Changing a minibinder against a STAS domain protein, one residue at a time

The target is a STAS domain protein from Pseudonocardia, and the sequence used here may be just one domain of it. The binding site is mostly helical, with a few loop residues, and mixes hydrophobic side chains with polar and charged ones, especially arginines.

Target sequence: MGRPGSGRPGADTGFAIVGGDTDGFECMLDTVPIDRRTPGTIVVLRMTGKIDSGTQREMQSSLCAGLRARPRHLLIDLSGVTFCGVRAFGLLEQGVRIAAEGRIGYALCGCSPHPERVAMTLWGSAGPGRHRSVAAAVATIRAARALQDRSTSSAMEGSSGGRPPTM

The starting design is a 76-residue minibinder: SEEEEDEEIEDEEDEEELMEYVLDLMVTLLRLKRRGSRASEKEIEEIIERIKEMIEEMSPEDREFAMELLEIVLEF

Predicted structure:
């Protein structure tokens, strides 16, 4: 009747992300340009399979590979992840802190409702940006860049015209 | 109430706290490196040694991750 494993080291407390099943963890590192004139890149870590105590090392190495590339933006694509333990999800938050000090934009993509609820519990609204897909995140990055370019080059033309600033 | 912190039931919370502390040190290290290194060279060395000391207390899995992350931070 003993439960000597009740303090089980390495056992992940987590939740299933519906979809795949027992495949291990894989990660593909993709590079996407921001635009032709912007230095730096968007690196996408496309993660598939499950993130638990048995695959945590591979997930961590993948995260480190993304950080080591020192991109302008690092996107973690979780759309192919079938299970993510709570501890492993917390490790993704730790990438945010390092990325912020390294001036790397950091976001999660493709979160299903269950990982989204865990993220809200762990980080509240202050966690990394979260997008429905990598494509949405890339579009957001490019749109923000275009706005910055427009405001620096055209701000004198429009603003000085006395346009009413009401919202 | 007894302190249960040095027993097995505290392992996960202790591991999370230790990792958090090490990450705080790495953030501090990055900030020091950005300020320019001359006046802070000893501070940088002391923080690196502190990080290494704390890493030695980690579980094997956390230790591997923290060491790799330290290597990255040093290259930033």
């Amino acid at each position: 009747m003993g439960r000597p494993g009740s303090g089980r080291p390495g056992a992940d407390t987590g939740f299933a992300i519906v979809g795949g099943d027992t495949d291990g963890f894989e990660c593909m590192l993709d590079t996407v340009p921001i635009d032709r004139r912007t230095p730096g890149t968007i690196v996408v870590l496309r993660m598939t399979g499950k993130i638990d105590s048995g695959t945590q090392r591979e997930m961590q190495s993948s995260l480190c590979a993304g950080l080591r590339a020192r991109p302008r933006h690092l996107l973690i694509d979780l759309s192919g992840v079938t299970f993510c333990g709570v501890r492993a999800f917390g490790l993704l938050e730790q990438g945010v802190r390092i990325a912020a000090e390294g001036r790397i934009g950091y976001a999660l993509c493709g979160c299903s409702p269950h990982p989204e609820r865990v993220a809200m519990t762990l980080w509240g609204s202050a966690g990394p940006g979260r997008h429905r897909s990598v494509a949405a995140a890339v579009a957001t990055i490019r749109a923000a860049r275009a706005l910055q370019d427009r405001s620096t080059s055209s701000a004198m033309e429009g603003s000085s015209g006395g346009r009413p600033p009401t919202m | 109430s007894e302190e249960e912190e040095d027993e097995e039931i505290e392992d996960e919370e202790d591991e999370e706290e230790l990792m958090e502390y090490v990450l705080d040190l790495m953030v501090t290290l990055l900030r020091l490196k950005r300020r320019g290194s001359r006046a802070s060279e000893k501070e940088i060395e002391e923080i690196i040694e502190r990080i290494k000391e704390m890493i030695e207390e980690m579980s094997p899995e956390d230790r591997e991750f923290a060491m790799e992350l330290l290597e990255i931070v040093l290259e930033f």

All the structures and binding effects described here are computed, and none has been measured.

The starting binder meets the target through helices 1 and 3. Helix 1 lies along the target's Q94, R97, I98 and E101, while helix 3 covers its Q60, C64, L67 and R68 and also reaches I98. Each mutant makes one change to the current lead, meaning the best design so far, and is compared with it.

What happens when binder V73, in helix 3, becomes glutamine? V73Q is expected to hurt badly. The valine rests against target I98, whereas the mutant cannot be placed reliably on the target, leaving no new contacts to interpret. A plausible reason is that a longer, polar amide fits poorly against a hydrocarbon side chain that offers no hydrogen bonds. The starting design remains the current lead.

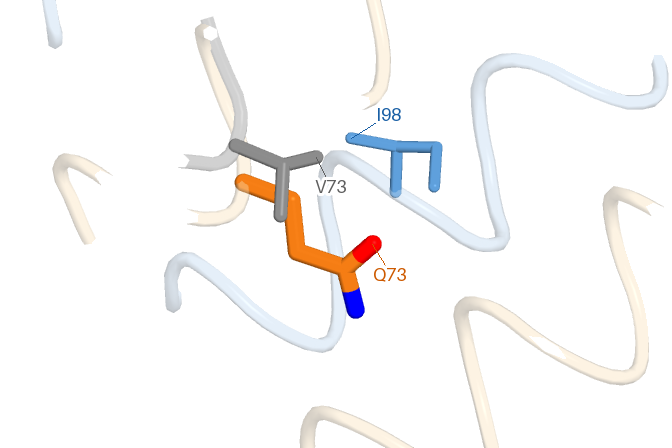
Binder change V73Q beside target I98, with the old side chain in gray, the new one in orange and the target in blue. Dashes in these pictures mark polar contacts in a single prediction; a bond that most other predictions lack is treated as absent in the text.

How does F65L, also in helix 3, fare? This mutant is a poorer predicted binder. Phenylalanine lies against target Q60 and C64; leucine keeps Q60 but trades C64 for S61. Binder F76 also picks up target I104, without making up the difference. The broad aromatic ring probably covers this stretch of helix better than leucine can, and F65 stays.

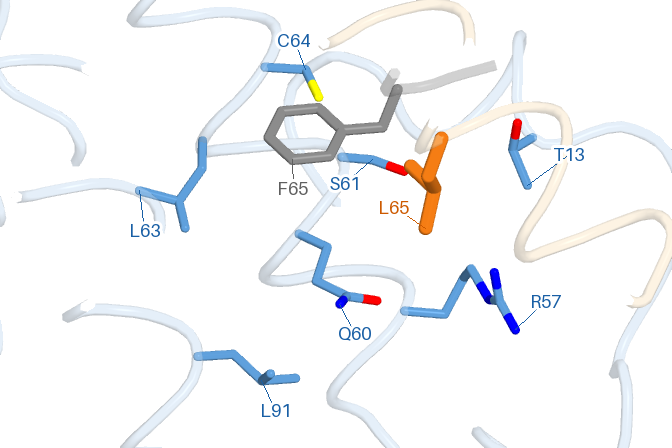
Binder change F65L among target residues including Q60, S61, L63, C64 and L91.

What does V27S do in the binder's helix 1? The modelled interface deteriorates. Both side chains touch target E101, while elsewhere binder E20 gains a hydrogen bond to target Q94 and binder F76 loses touch with target I98. The local contacts say little about the cause, though a small, polar serine may be a poorer partner for the carbon stem of the glutamate. Valine is kept.

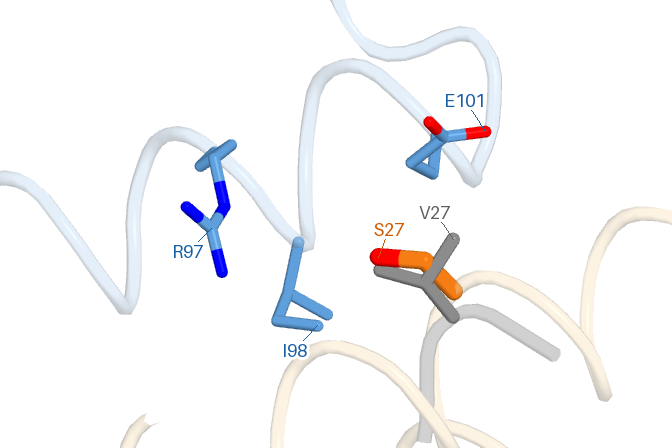
Binder change V27S with target R97, I98 and E101.

What if E68Y puts an aromatic ring on helix 3? Predicted binding is about the same. The glutamate touches target C64 and forms a salt bridge with target R68, while tyrosine gives up the bridge and lies against S61 and C64. Meanwhile binder E75 pairs with R68, and binder F65 reaches target Q94. These gains and losses may simply cancel, and the change is not adopted.

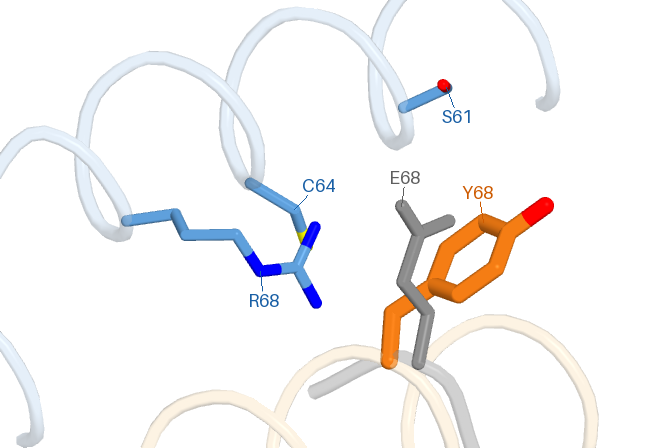
Binder change E68Y with target S61, C64 and R68.

And F76W, at the very end of the binder? This change is expected to help. Phenylalanine sits against target R70, I98 and G102, and tryptophan keeps all of these while extending to L67 and I104. Its larger ring system seems to fill more of the hydrophobic patch where the target's helices give way to loops. The F76W mutant becomes the current lead.

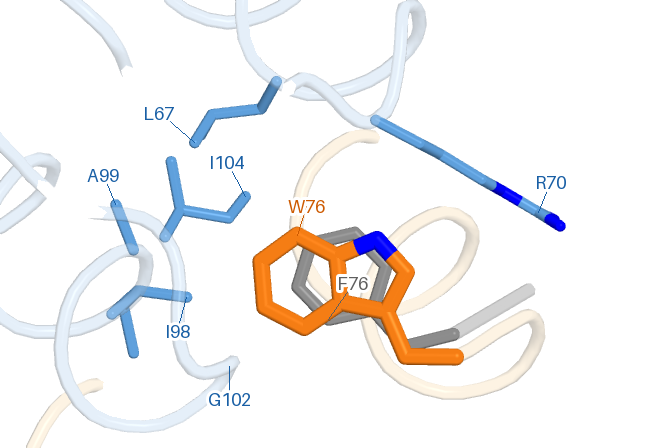
Binder change F76W with target L67, R70, I98, A99, G102 and I104.

Does shortening the neighboring acid with E75D matter? The computed effect is neutral. Binder E75 has a hydrogen bond to target R70 that involves the backbone, and aspartate makes no lasting contact with the target. That bond apparently contributes little, and the current lead keeps E75.

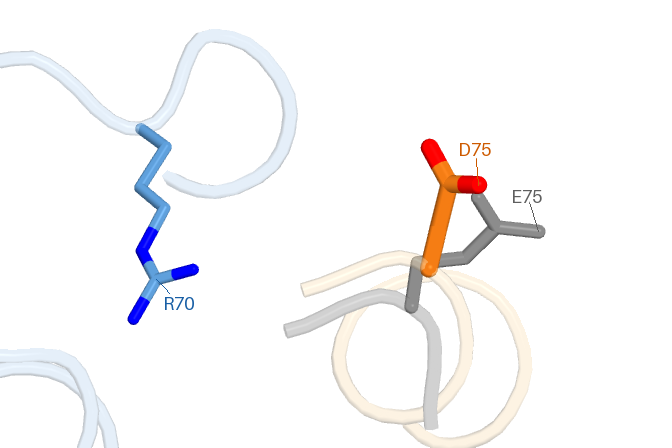
Binder change E75D near target R70.

What comes of removing a charge early in helix 1 with E12Q? The mutant is expected to bind about as well as the current lead. Glutamate and glutamine both merely graze target R87, so the charge is probably too peripheral to count for much. The change is left behind.

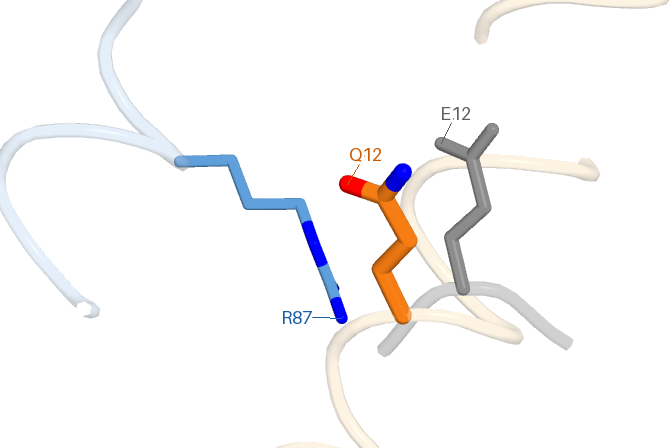
Binder change E12Q near target R87.

How about E16P, one turn further along? The modelled interface is neither better nor worse. Binder E16 leans on target R87 and forms a salt bridge with it, whereas proline has no persistent partner on the target. Proline also tends to disrupt helices, so the result suggests that neither this bridge nor ideal helical geometry here is essential. E16 stays.

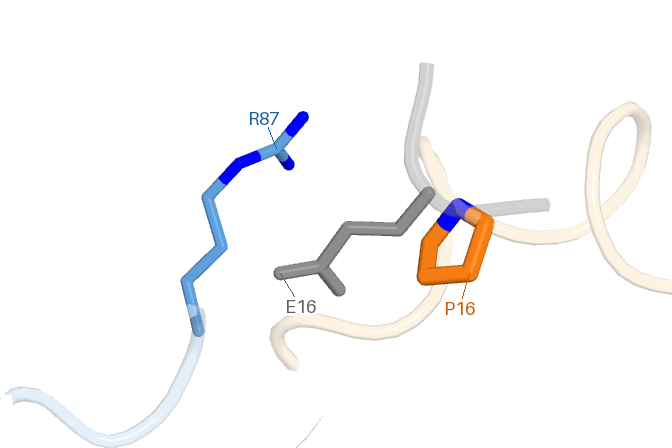
Binder change E16P with target R87.

What does proline do at binder position 12? E12P leaves predicted binding essentially unchanged. The glutamate's faint contact with target R87 disappears, as does the contact between binder M26 and target I98. Neither loss carries an evident cost, but there is no gain to carry forward.

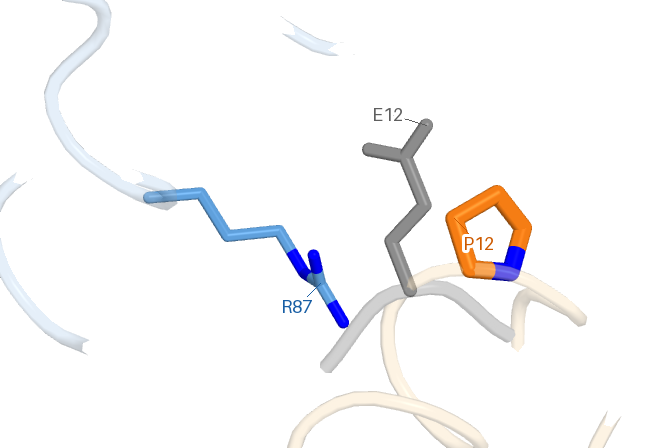
Binder change E12P near target R87.

Does a large ring at the same position, E12Y, behave differently? It too is computed to be neutral. Where glutamate brushes target R87, tyrosine finds nothing on the target to settle against. With an amide, a proline and an aromatic ring all tolerated, binder position 12 appears to lie outside the working interface, and it remains glutamate.

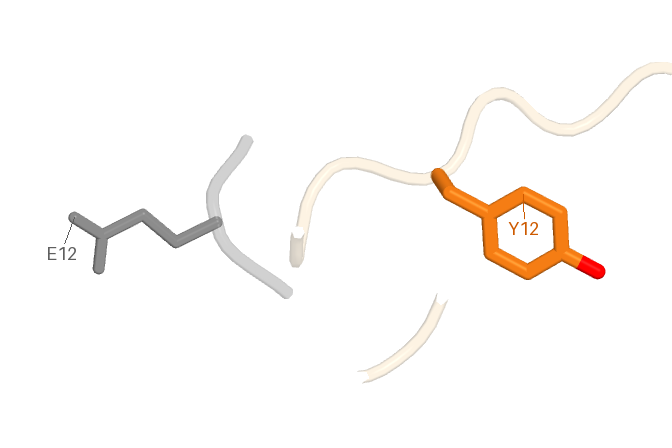
Binder change E12Y, with the old binder laid onto the new pose and no target residue close enough to be drawn.

What is the effect of E61D in helix 3? Expected binding hardly moves. Both the binder's glutamate and the shorter aspartate only skim target Q60. The charge is preserved and there is little contact to lose, which probably explains the indifference. The current lead stands.

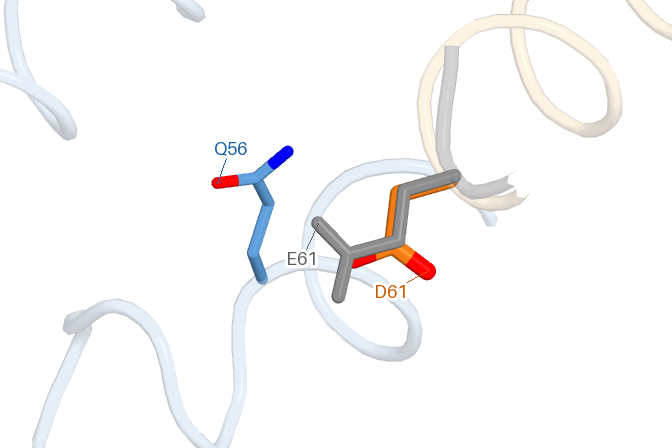
Binder change E61D near target Q56, with the old binder laid onto the new pose.

Back in helix 1, how does V27H compare? The mutant is expected to be a weaker binder. Valine touches target E101, while histidine presses against R97, I98 and E101 and hydrogen bonds to R97, including its backbone. Those added contacts do not explain the decline. One reading that also fits serine is that this position prefers a nonpolar side chain, since a partly buried polar group must give up its bonds to water. V27 is retained.

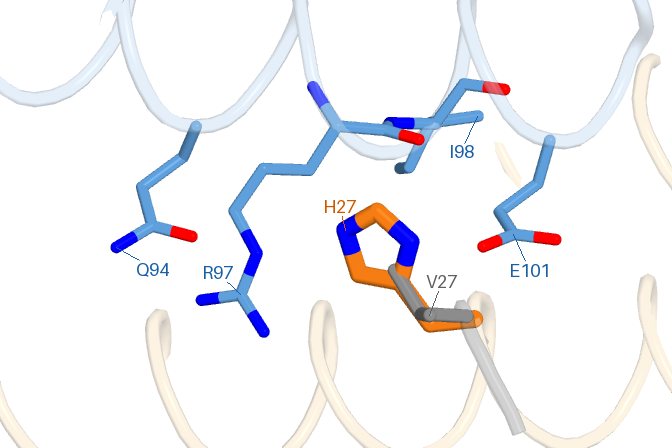
Binder change V27H with target Q94, R97, I98 and E101.

What about L30Y, a turn along the same helix? It is computed to be unfavorable. Tyrosine keeps leucine's contact with target E101 and adds a hydrogen bond to target R70, and binder V73 regains contact with target I98. However, binder R34 loses both its salt bridge to E101 and its hydrogen bond to that residue's backbone, and binder W76 loses target L67. The rigid ring may win its new bond by displacing its neighbors. L30 stays.

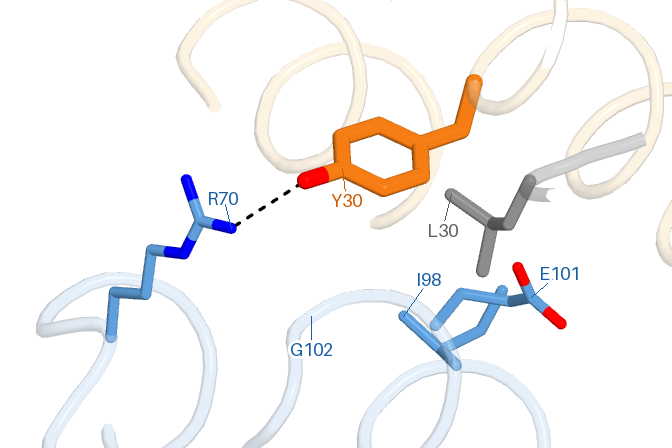
Binder change L30Y with target R70, I98, E101 and G102.

How does the binder respond to E16H? Predicted affinity holds roughly steady. The glutamate's salt bridge to target R87 goes, and histidine makes only glancing contact with target Q94. Elsewhere, binder D62 pairs with R87 and binder E75 with target R68, so other acids may be compensating. As with proline, the E16 bridge looks dispensable, but the change is not taken up.

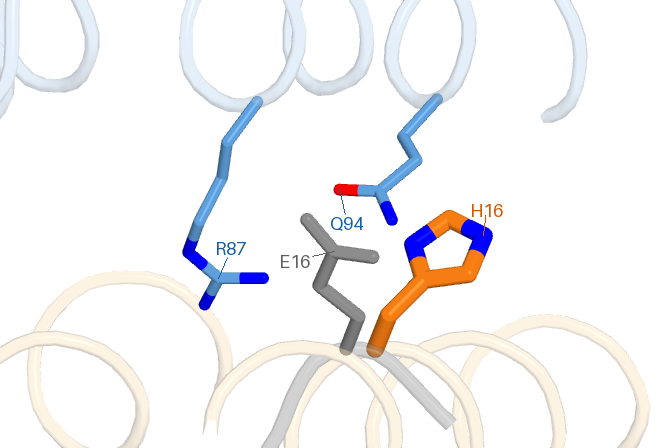
Binder change E16H with target R87 and Q94.

What follows from trimming a helix 1 leucine with L23V? The modelled interface improves. Leucine contacts target Q94 and I98, and valine, despite being smaller, touches R97 as well. Over in helix 3, binder D62 gains a salt bridge to target R87 and binder V73 meets target I98. The shorter side chain may let both helices seat more snugly, though which contact matters most is unclear. L23V joins F76W in the current lead.

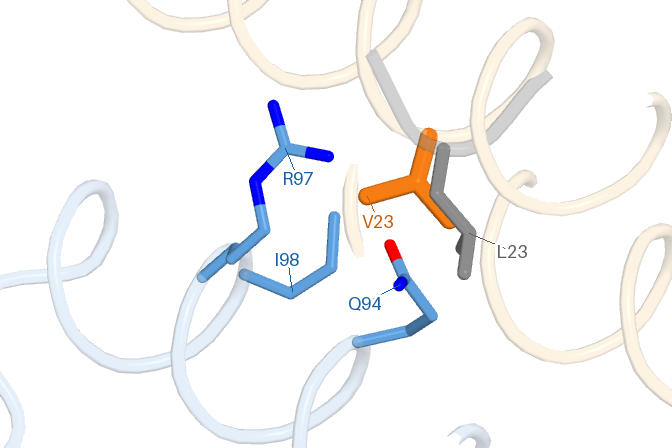
Binder change L23V with target Q94, R97 and I98.

Does a branched side chain at binder position 26 make a difference? M26I is a comparable predicted binder. Methionine and isoleucine both rest on target I98. Binder W76 gains a backbone hydrogen bond with target R70, while binder E71 loses a salt bridge to target R68 and binder V73 slips off I98. Either hydrophobic residue seems adequate here, and M26 is kept.

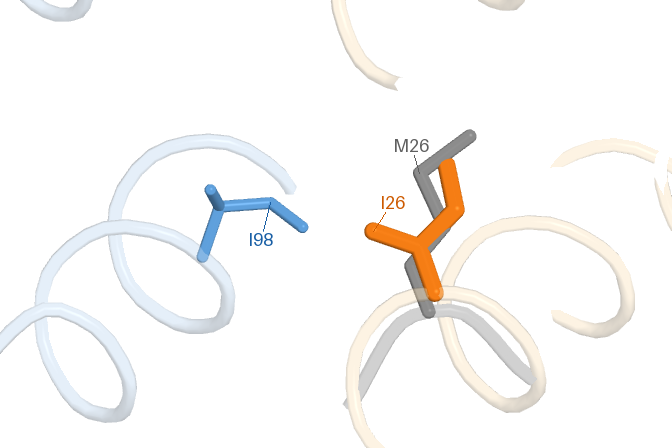
Binder change M26I beside target I98.

What does an extra carbon do in V27I? It is expected neither to help nor to hurt. Isoleucine lies against target R97 and E101, just as the binder's valine now does. Set beside serine and histidine, this supports the idea that position 27 suits an aliphatic group against the carbon stems of those charged residues. The current lead keeps valine.

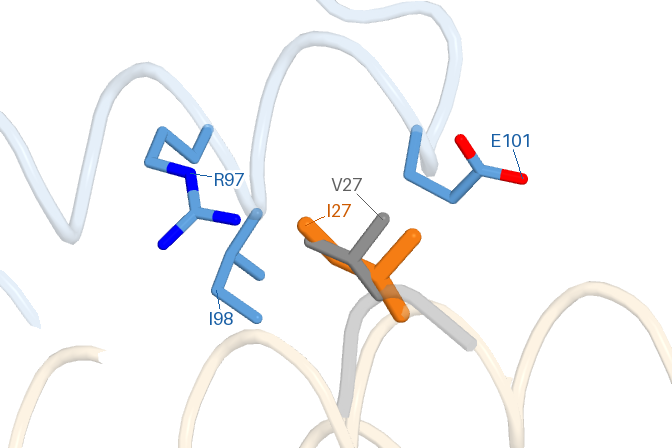
Binder change V27I with target R97, I98 and E101.

How does a flexible chain fare at binder position 30? L30M makes no appreciable difference to computed binding. Methionine preserves leucine's contact with target E101 and also reaches I98. It can probably bend into a space that tyrosine fits less well, but the added contact brings no evident benefit and the change is not kept.

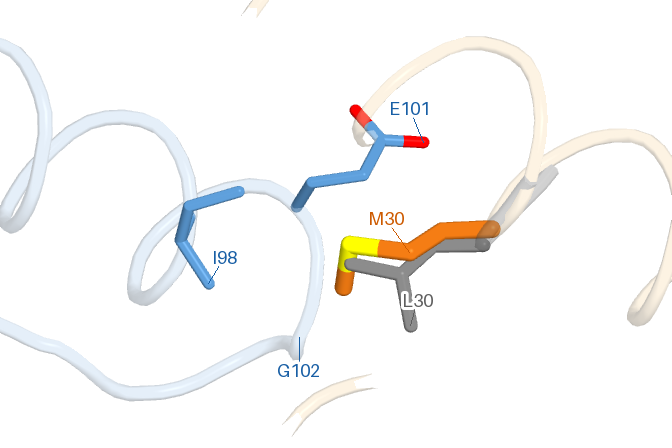
Binder change L30M with target I98, E101 and G102.

The best design overall carries L23V and F76W. It is a far better predicted binder than the starting design, and its interface is modelled with confidence.

Final sequence: SEEEEDEEIEDEEDEEELMEYVVDLMVTLLRLKRRGSRASEKEIEEIIERIKEMIEEMSPEDREFAMELLEIVLEW

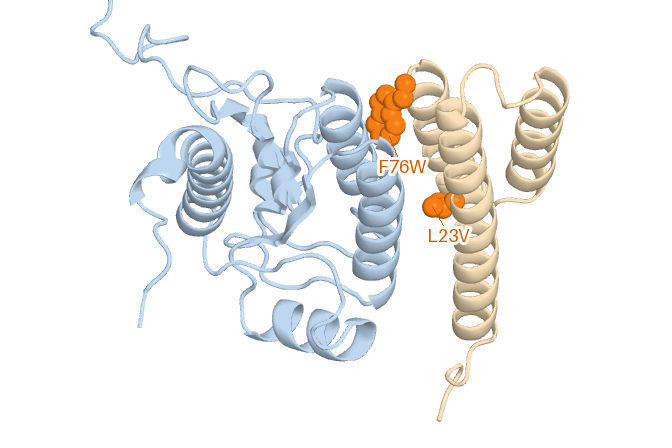
The whole final complex, with the target in pale blue, the binder in pale orange and the side chains changed by L23V and F76W as orange spheres.

So what does this target want from a binder? The predictions favor well-fitted hydrophobic cover around target I98, supplied by binder V23, M26, V73 and W76. Size preferences are local: valine is favored over leucine at position 23, while tryptophan is favored over phenylalanine at 76, and position 26 accepts methionine or isoleucine. Beside target R97 and E101, the binder does best with valine or isoleucine at 27 and leucine or methionine at 30. Around target C64, binder F65, L69 and I72 form another hydrophobic patch, with the aromatic ring preferred to leucine at 65.

Complementary charges surround these patches. Binder E15 and D62 pair with target R87, binder D24 with target R97, binder E64 with target R57, and binder E68 and E71 with target R68, while binder R31 and R34 hold target E101. Most of these pairs are not probed directly, and the bridges from binder positions 16 and 68 can each be lost without a predicted cost. The changes tried at 12, 61 and 75 also matter little.

The predictions argue against polar replacements for the binder's valines at 27 and especially 73, and against a bulky tyrosine at 30. A new hydrogen bond does not by itself make a better predicted binder here, and the favored designs keep these central side chains nonpolar and sized to the space available.